# Nanobody design against a Streptomyces SH3 domain-containing protein

The starting design is a 116-residue nanobody (VHH) that meets its target, a Streptomyces SH3 domain-containing protein, with all three CDR loops and part of its framework. The structures and outcomes described here are computed predictions, with no experimental testing behind them.

Target sequence: MSHKLARRAASVALSAGLLAGGSIALAAPASAVGSSACTSSKVYAHGHYANSAPARVANGQSLKFRAGPGKGYTAKGLLTPWTHFYATCSAKNYSWSYGKVTSGVHKGEWGWVYSWGTTLGLPG

Starting nanobody: QVQLVESGGGLVRTGGSLRLSCAASGSISGELIFKWYRQAPGLQREWIATIPEEGPIYYASSVEGRFTGSRENEETVYLYLNNLEPEDTAVYYCEVFVPGLLRSYWGQGTQVTVSS

Predicted structure:
């Protein structure tokens, strides 16, 4: 069963760069967000909806492993081609998948990948 | 309403090159993911390449190193076929997948024939 205990860690960040009074820089939510940011409990894999799916970073170039669903979220690292990823839910019309890296240097980490840079967007 | 038009197919000798193009027309908003396929007579359709709106282009191992995809703009992609062999003879198809609609559109195909 995919994790049900999504990280609910909402790091509240404010930008204090506007005024010099406070030194608190609360940035936009670029910290890791978990499955609570998913807009679908399903992933789109190989032309079908699924509750979860194994995937691999597709052949080509490395894929950014991000703290949230979108290019505006901080990259936590890079997943090299063929790195295994287990997707459990999605956001942004399935274009961003949340899941667990299951191989390579980021094995065991949860985060977000661009779905169409993985085998999720490929036939069978 | 979306139409895809492939072009650039033809007859070439072994070792030759072709450039295929795929142009989407009509009002298309949102993210577009282009994919190339081929189908030789009597065989199942084979995925060749995926050209996302951004980021790396992905290739099937059967064509990696010989075929190169590129994206000219939001609506047009190319597939450069180099060092062609008779086994590359097929009808080549373009698909555009629109994640916002979870819908794909297909072109009519363009014939590539590689002679000895």
């Amino acid at each position: 069963m995919s994790h049900k205990l999504a990280r609910r860690a909402a790091s509240v960040a404010l930008s204090a760069g506007l005024l010099a009074g406070g030194s608190i820089a609360l940035a936009a939510p670029a910290s890791a967000v978990g499955s609570s940011a998913c807009t679908s409990s399903k992933v789109y894999a190989h032309g079908h909806y699924a509750n979860s799916a194994p995937a691999r970073v597709a052949n080509g170039q490395s894929l950014k492993f991000r703290a949230g669903p979108g290019k505006g979220y901080t990259a936590k690292g890079l997943l090299t081609p063929w790195t295994h990823f287990y997707a459990t839910c999605s956001a942004k019309n399935y274009s961003w998948s949340y899941g667990k890296v299951t191989s390579g240097v980021h094995k065991g980490e949860w985060g977000w990948v661009y779905s169409w840079g993985t085998t999720l967007g490929l036939p069978g | 309403q979306v139409q895809l038009v492939e072009s650039g197919g033809g007859l070439v000798r072994t070792g030759g090159s072709l450039r295929l193009s795929c142009a989407a027309s009509g009002s298309i908003s949102g993210e577009l993911i282009f994919k190339w396929y081929r189908q030789a007579p009597g065989l199942q359709r084979e995925w060749i390449a995926t050209i996302p709106e951004e980021g790396p282009i992905y290739y099937a191992s059967s064509v990696e190193g010989r075929f190169t995809g590129s994206r000219e703009n939001e609506e047009t992609v190319y597939l450069y076929l180099n060092n062609l062999e008779p086994e590359d003879t097929a009808v080549y198809y373009c698909e555009v997948f629109v994640p916002g609609l979870l819908r794909s559109y297909w072109g009519q195909g363009t014939q590539v024939t590689v002679s000895s």

Numbering is sequential along each chain and follows no antibody scheme. The binder's Ile33, Phe97 and Pro99 gather around target Trp116, while its Glu31 and Pro52 lie against target Tyr114. CDR3 also reaches target Tyr44, Tyr49 and Tyr94, and CDR2 touches target Ala58, Asn59, Gln61 and Lys71. Framework residues Tyr37 and Trp47 cover target Pro123 and Leu122. Each design below is compared with the parent, meaning the best design up to that point.

## 1. K35L and G55E

With K35L in CDR1 and G55E in CDR2, the design ranks lower than the parent. Binder Lys35 hydrogen-bonds to the backbone of target Gly121, which a leucine side chain cannot do, while Gly55 has no consistent contact to lose. The design has no reliable pose, and either change could be responsible.

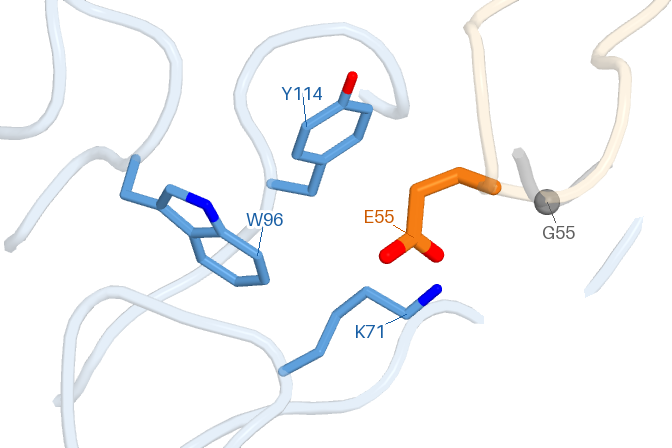
G55E near target Lys71, Trp96 and Tyr114, with the old side chain gray, the new one orange and target residues blue. Only one of the repeated predictions is pictured each time, with dashes for its possible hydrogen bonds; the text goes by what most predictions agree on, which may be fewer bonds.

## 2. I33V and P52R

Combining I33V in CDR1 with P52R in CDR2 is predicted to weaken binding greatly. In the parent, Ile33 rests on target Trp116 and Pro52 on target Tyr114. Valine shortens one nonpolar contact, and arginine puts a long, charged chain in place of a compact ring. Both could disturb the fit, and no convincing pose emerges.

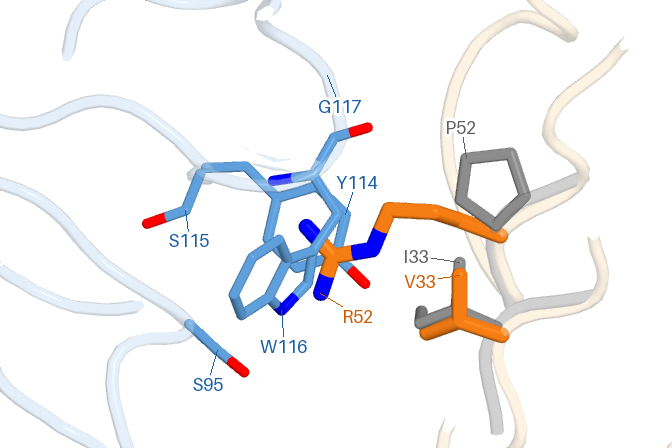
I33V and P52R laid onto the parent's pose, near target Tyr114 and Trp116.

## 3. F97G and P99G

The CDR3 changes F97G and P99G rank far lower. Binder Phe97 spans target Tyr44 and Trp116, and Pro99 also leans on Trp116. Two glycines remove that packing surface and loosen the loop, which may be why the complex cannot be modelled with confidence.

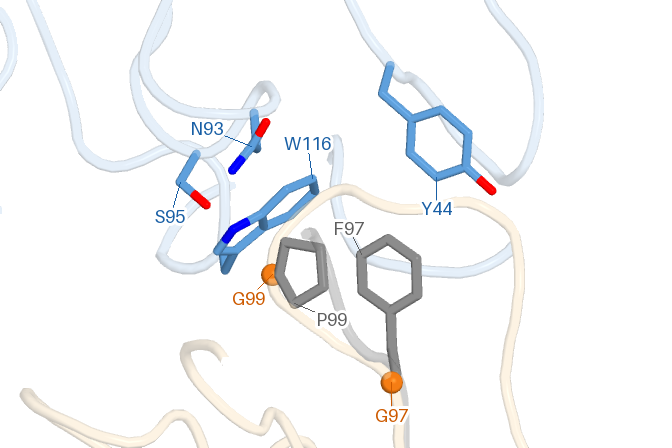
F97G and P99G laid onto the parent's pose, near target Tyr44 and Trp116.

## 4. G100R and L102P

Together, G100R and L102P in CDR3 are predicted to strengthen binding. Binder Gly100 only grazes target Asn93, whereas arginine is long enough to lie against it. Pro102 keeps the leucine's contacts with target Tyr44 and Tyr49 but gives up Tyr94. The added contact or a stiffer loop could explain the gain. Both changes pass into the new parent.

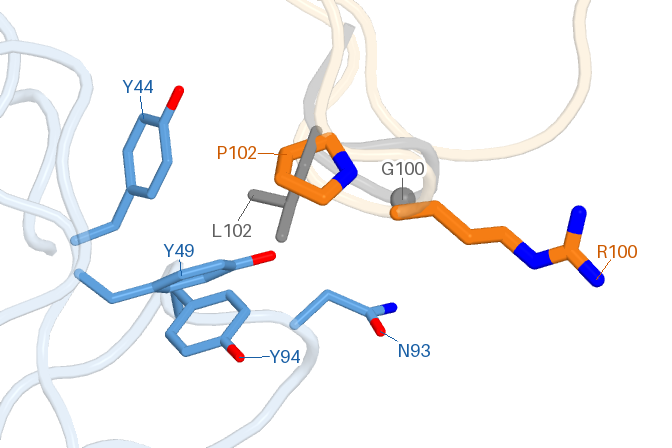
G100R and L102P beside target Tyr44, Tyr49, Asn93 and Tyr94.

## 5. I33W and F97L

A design carrying I33W and F97L ranks far below the parent. Both original side chains touch target Trp116, and Phe97 also meets target Tyr44. Tryptophan may crowd this shared space, while leucine lacks a flat aromatic face. The pose is uncertain, but keeping both positions hydrophobic appears not to be enough.

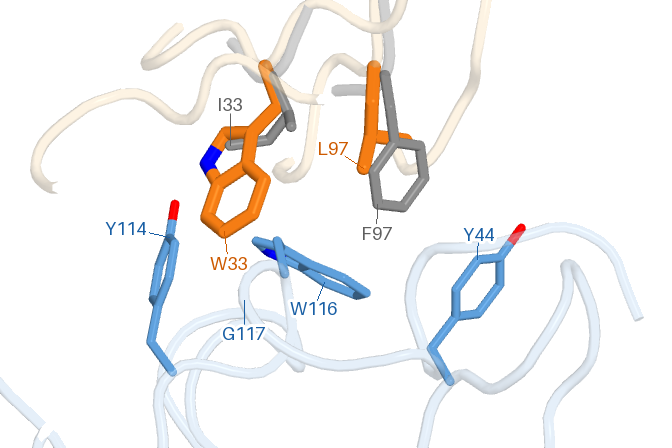
I33W and F97L laid onto the parent's pose, near target Tyr44 and Trp116.

## 6. I33A and P99G

Predicted binding diminishes sharply with I33A and P99G. These changes trim two of the binder side chains that enclose target Trp116, probably leaving its indole ring poorly covered. No dependable pose is found.

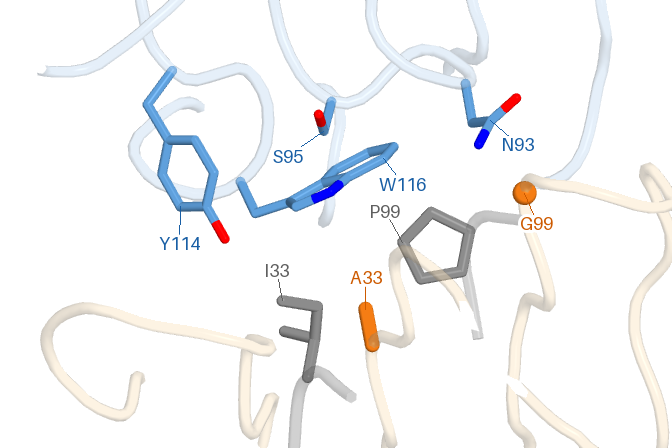
I33A and P99G near target Tyr114 and Trp116.

## 7. T50I and Y59W

T50I and Y59W, both in CDR2, leave the ranking about level. Binder Thr50 skims target Trp116 and Leu122, and isoleucine makes a fuller contact with Leu122. Tyr59 hardly reaches target Asn59, whereas Trp59 forms a backbone-to-backbone hydrogen bond with it. These added contacts bring no clear benefit, and neither change is kept.

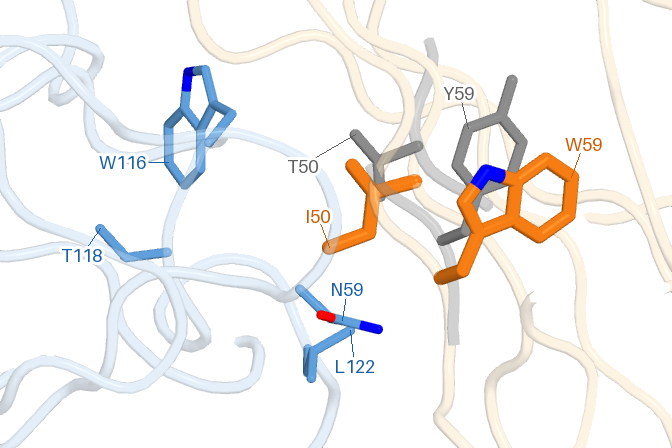
T50I and Y59W near target Asn59, Trp116 and Leu122.

## 8. I33D and R100L

Pairing I33D with R100L is predicted to weaken binding severely. Aspartate brings a charge to where binder Ile33 meets target Trp116, likely a costly place to shed water. Leucine replaces the arginine that lies against target Asn93. With no trustworthy pose, the two effects cannot be separated.

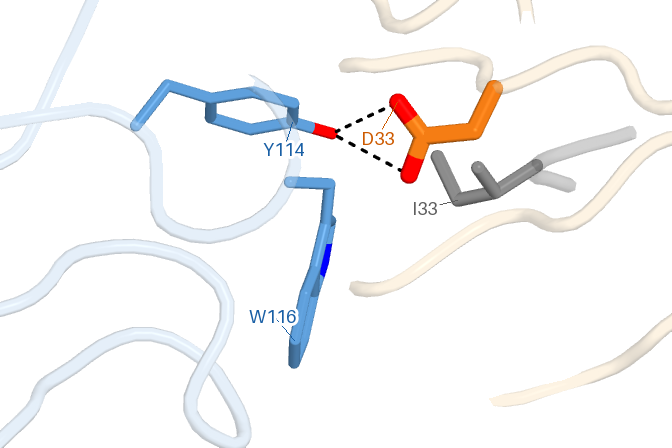
I33D beside target Tyr114 and Trp116.

## 9. P99I and P102T

The ranking falls a long way with P99I and P102T. In the parent's CDR3, Pro99 contacts target Trp116 and Pro102 contacts target Tyr44 and Tyr49. Proline rings sit well on aromatic faces and restrain the backbone. The branched replacements may sacrifice both advantages, and the design finds no convincing placement.

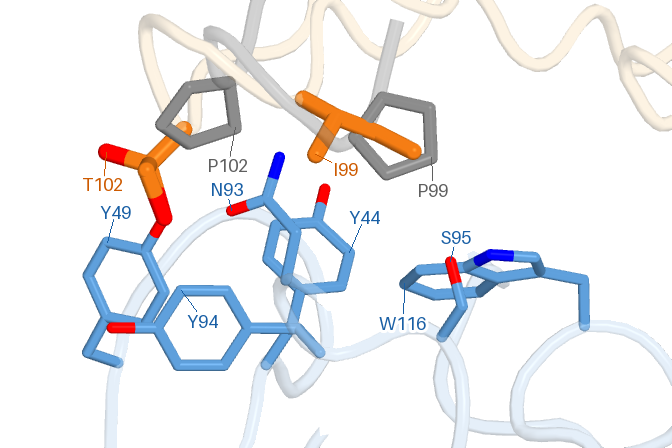
P99I and P102T near target Tyr44, Tyr49 and Trp116.

## 10. E31F and E54D

E31F in CDR1 and E54D in CDR2 are predicted to diminish binding greatly. Binder Glu31 hydrogen-bonds to target Ser95 and Tyr114, and a phenyl ring cannot replace those bonds. Glu54 forms a salt bridge with target Lys71, and aspartate keeps the charge but has less reach. The resulting pose is too uncertain to interpret.

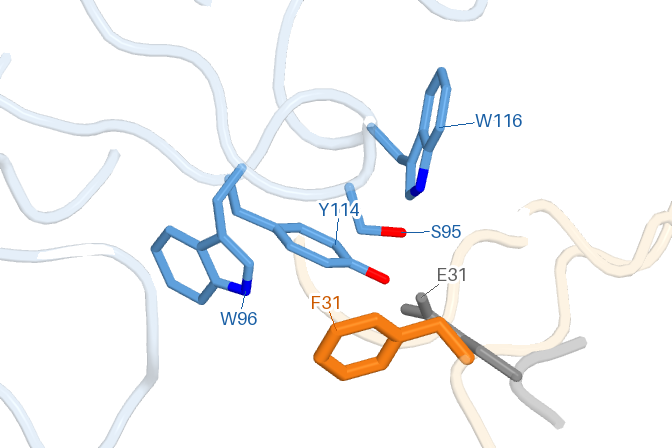
E31F near target Ser95, Trp96, Tyr114 and Trp116.

## 11. P56D and I57P

With P56D and I57P in CDR2, the design ranks far higher. Binder Pro56 simply rests against target Gln61, while Asp56 hydrogen-bonds to it through its own backbone. Pro57 makes no consistent contact, where isoleucine only brushed Gln61.

The neighbours gain too: binder Glu54 now lies against target Tyr114, and Tyr58 touches target Trp116 and hydrogen-bonds to its backbone. Shifting the proline by one position plausibly reshapes the loop for a closer fit. Both changes are carried forward.

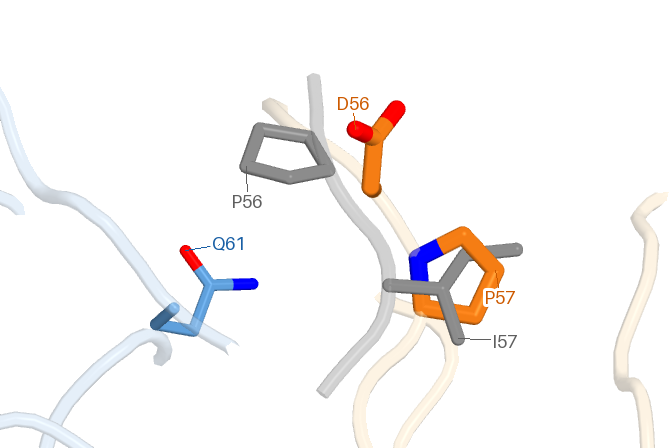
P56D and I57P beside target Gln61.

## 12. E31F

On its own, E31F is predicted to weaken binding greatly. Phenylalanine could in principle stack on target Tyr114, but it cannot make the glutamate's hydrogen bonds to that residue and target Ser95. No reliable pose remains. This suggests that the site needs a polar partner, and that E31F could account for design 10 without E54D.

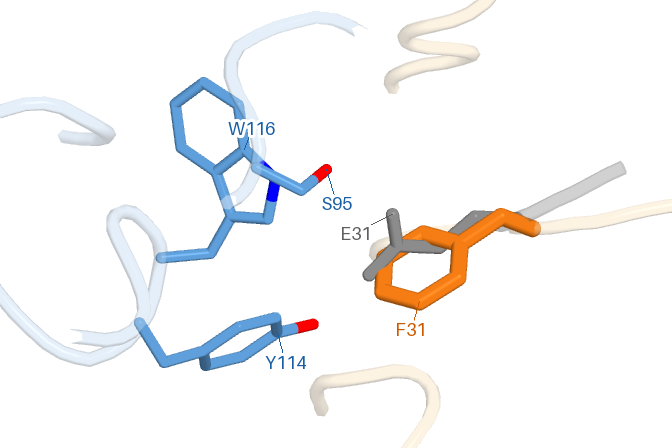
E31F laid onto the parent's pose, near target Ser95, Tyr114 and Trp116.

## 13. Y58K and P102F

Y58K in CDR2 with P102F in CDR3 ranks much lower. Binder Tyr58 lies across target Ala58, Gln61, Trp116 and Gly117, and lysine lacks both its ring and its hydroxyl. Pro102, which in this parent touches target Tyr94 as well as Tyr44 and Tyr49, gives way to a side chain that may be too bulky. The complex is not confidently modelled.

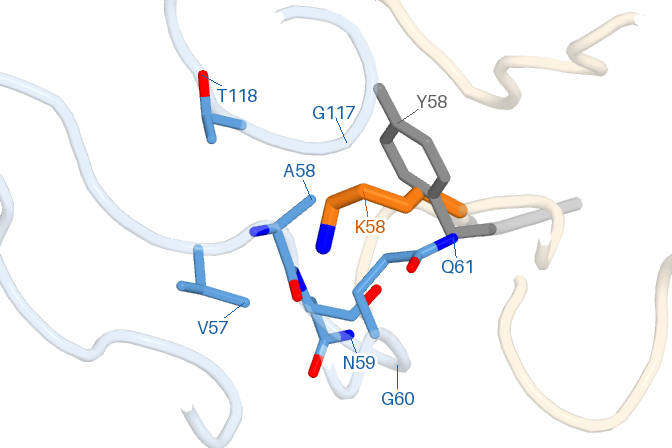
Y58K laid onto the parent's pose, near target Ala58, Gln61 and Gly117.

## 14. E54L and Y58P

A large drop in predicted binding follows E54L and Y58P. Binder Leu54 loses the salt bridge to target Lys71 but still touches Lys71 and Tyr114, and it adds target Trp96. Pro58 keeps only target Ala58, giving up the tyrosine's other packing and its hydrogen bond. Binder Pro102 also loses target Tyr94. The contacts point to position 58 as the likelier cause.

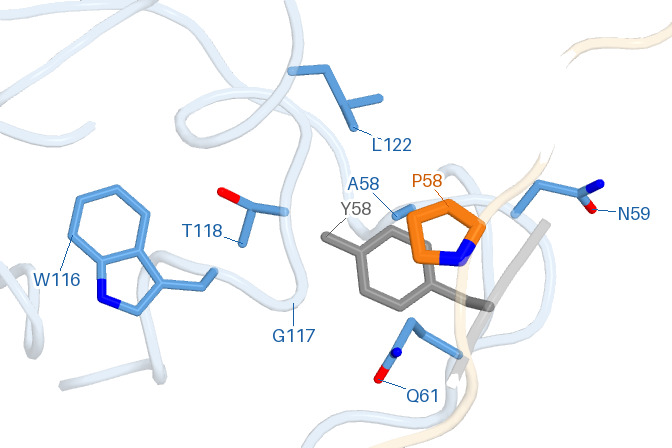
Y58P near target Ala58, Gln61, Trp116 and Gly117.

## 15. G55D and P102L

The design with G55D and P102L ranks far lower. Binder Asp55 gains a contact with target Tyr114, but CDR2 loses the salt bridge to target Lys71 and the hydrogen bonds to target Gln61 and Trp116. Glycine may permit a loop shape that a side chain disrupts. In CDR3, Leu102 keeps target Tyr44 and Tyr49 but misses Tyr94, so it may also contribute.

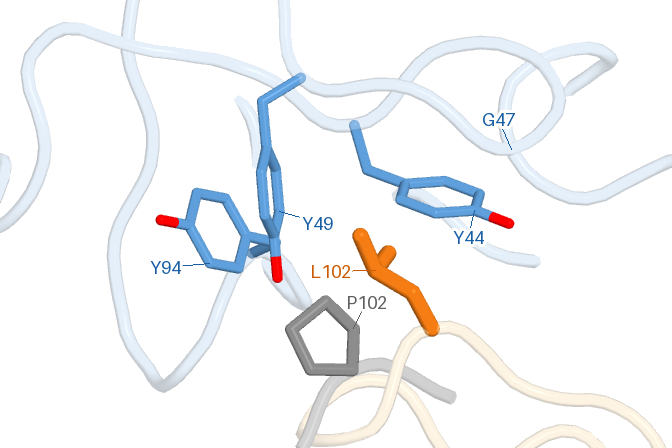
P102L beside target Tyr44, Tyr49 and Tyr94.

## 16. Y58F and P102L

Y58F together with P102L is predicted to diminish binding sharply. Binder Phe58 retains target Ala58, Gln61 and Gly117 and adds Leu122, but loses both its packing and its hydrogen bond with Trp116. Leu102 touches the same three target tyrosines as proline. The missing hydroxyl is a plausible cause, although a more flexible CDR3 cannot be ruled out.

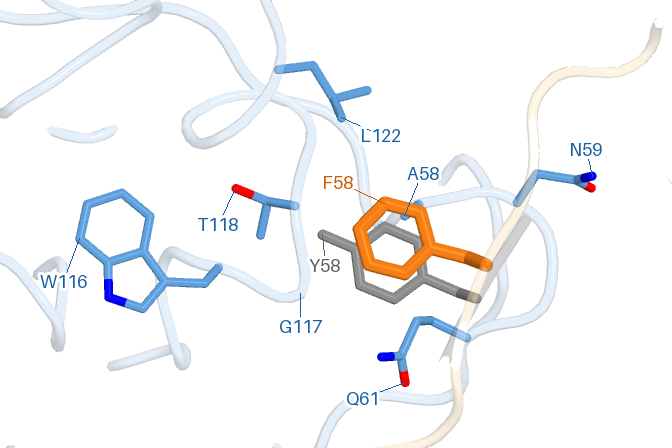
Y58F near target Ala58, Gln61, Trp116 and Leu122.

## 17. K35L

K35L alone ranks lower than the parent. The binder's lysine donates a hydrogen bond to the backbone of target Gly121, whereas leucine only grazes Gly121 and Leu122. A faint nonpolar contact seems a poor exchange for that bond, consistent with design 1.

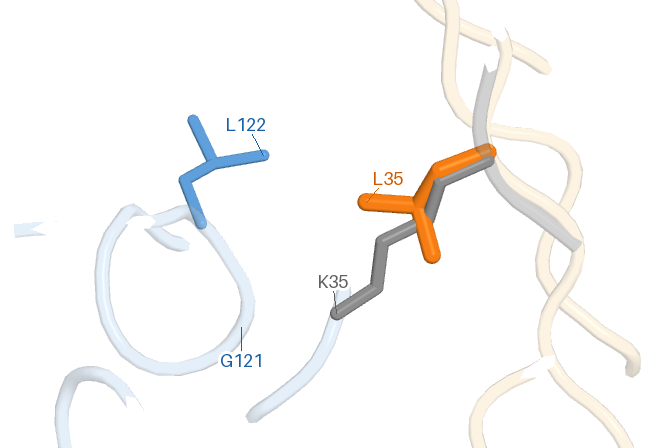
K35L beside target Gly121 and Leu122.

## 18. E54L

As a single change, E54L is predicted to boost binding. The binder gives up its salt bridge with target Lys71, and Leu54 nestles among target Lys71, Trp96 and Tyr114. An exposed salt bridge is often worth little, so covering two aromatic rings and the lysine's hydrocarbon stem may be the better use of this position. The change is kept, and the result implicates Y58P in design 14.

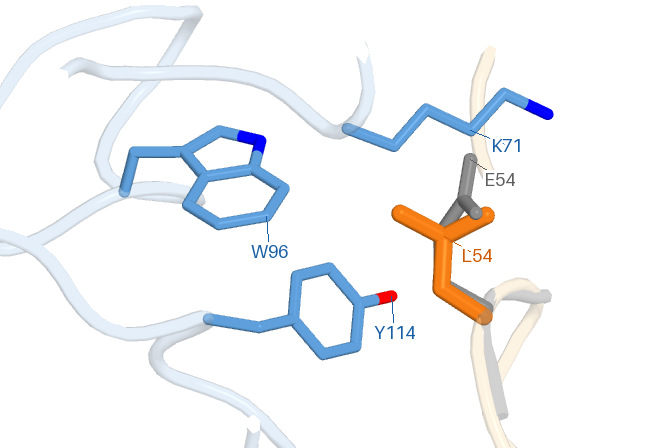
E54L among target Lys71, Trp96 and Tyr114.

## The final design

Design 18 is the best overall, carrying E54L, P56D, I57P, G100R and L102P. It ranks far higher than the starting nanobody, and its interface is predicted with confidence.

Final nanobody: QVQLVESGGGLVRTGGSLRLSCAASGSISGELIFKWYRQAPGLQREWIATIPELGDPYYASSVEGRFTGSRENEETVYLYLNNLEPEDTAVYYCEVFVPRLPRSYWGQGTQVTVSS

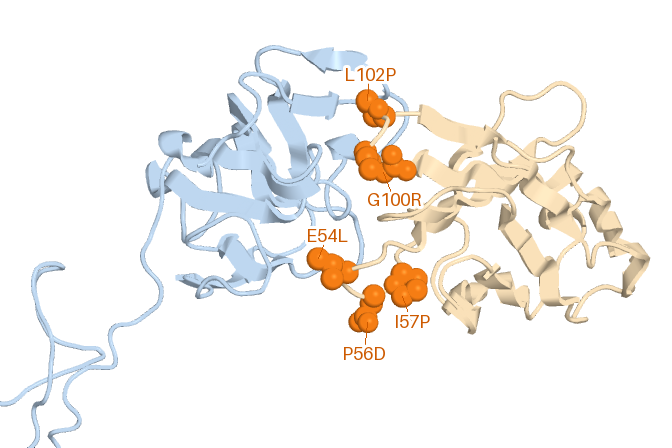
The whole final complex, with the target pale blue, the binder pale orange and the side chains that differ from the start as orange spheres.

## What this target wants from a binder

The predictions favor close nonpolar packing around target Trp116, supplied by binder Ile33, Phe97 and Pro99. Every design that alters this group ranks far lower, though always with two changes at once. They also favor a compact Pro102 against the target's tyrosines, introduced alongside Arg100 at target Asn93. Binder Pro52, Tyr37 and Trp47 provide further packing, the last two untested by any change.

In CDR2, the preferred arrangement is a hydrophobic Leu54 by target Trp96 and Tyr114, then Gly55, the Asp56–Pro57 pair, and a Tyr58 that offers both a ring and a hydroxyl. The clearest polar preferences, each shown by a single change, are binder Glu31 for target Ser95 and Tyr114 and binder Lys35 for the backbone of target Gly121.

The predictions argue against making those two polar positions hydrophobic, against resizing or charging the side chains around target Trp116, and against replacing the CDR3 prolines. The salt bridge to target Lys71 appears dispensable when good packing takes its place.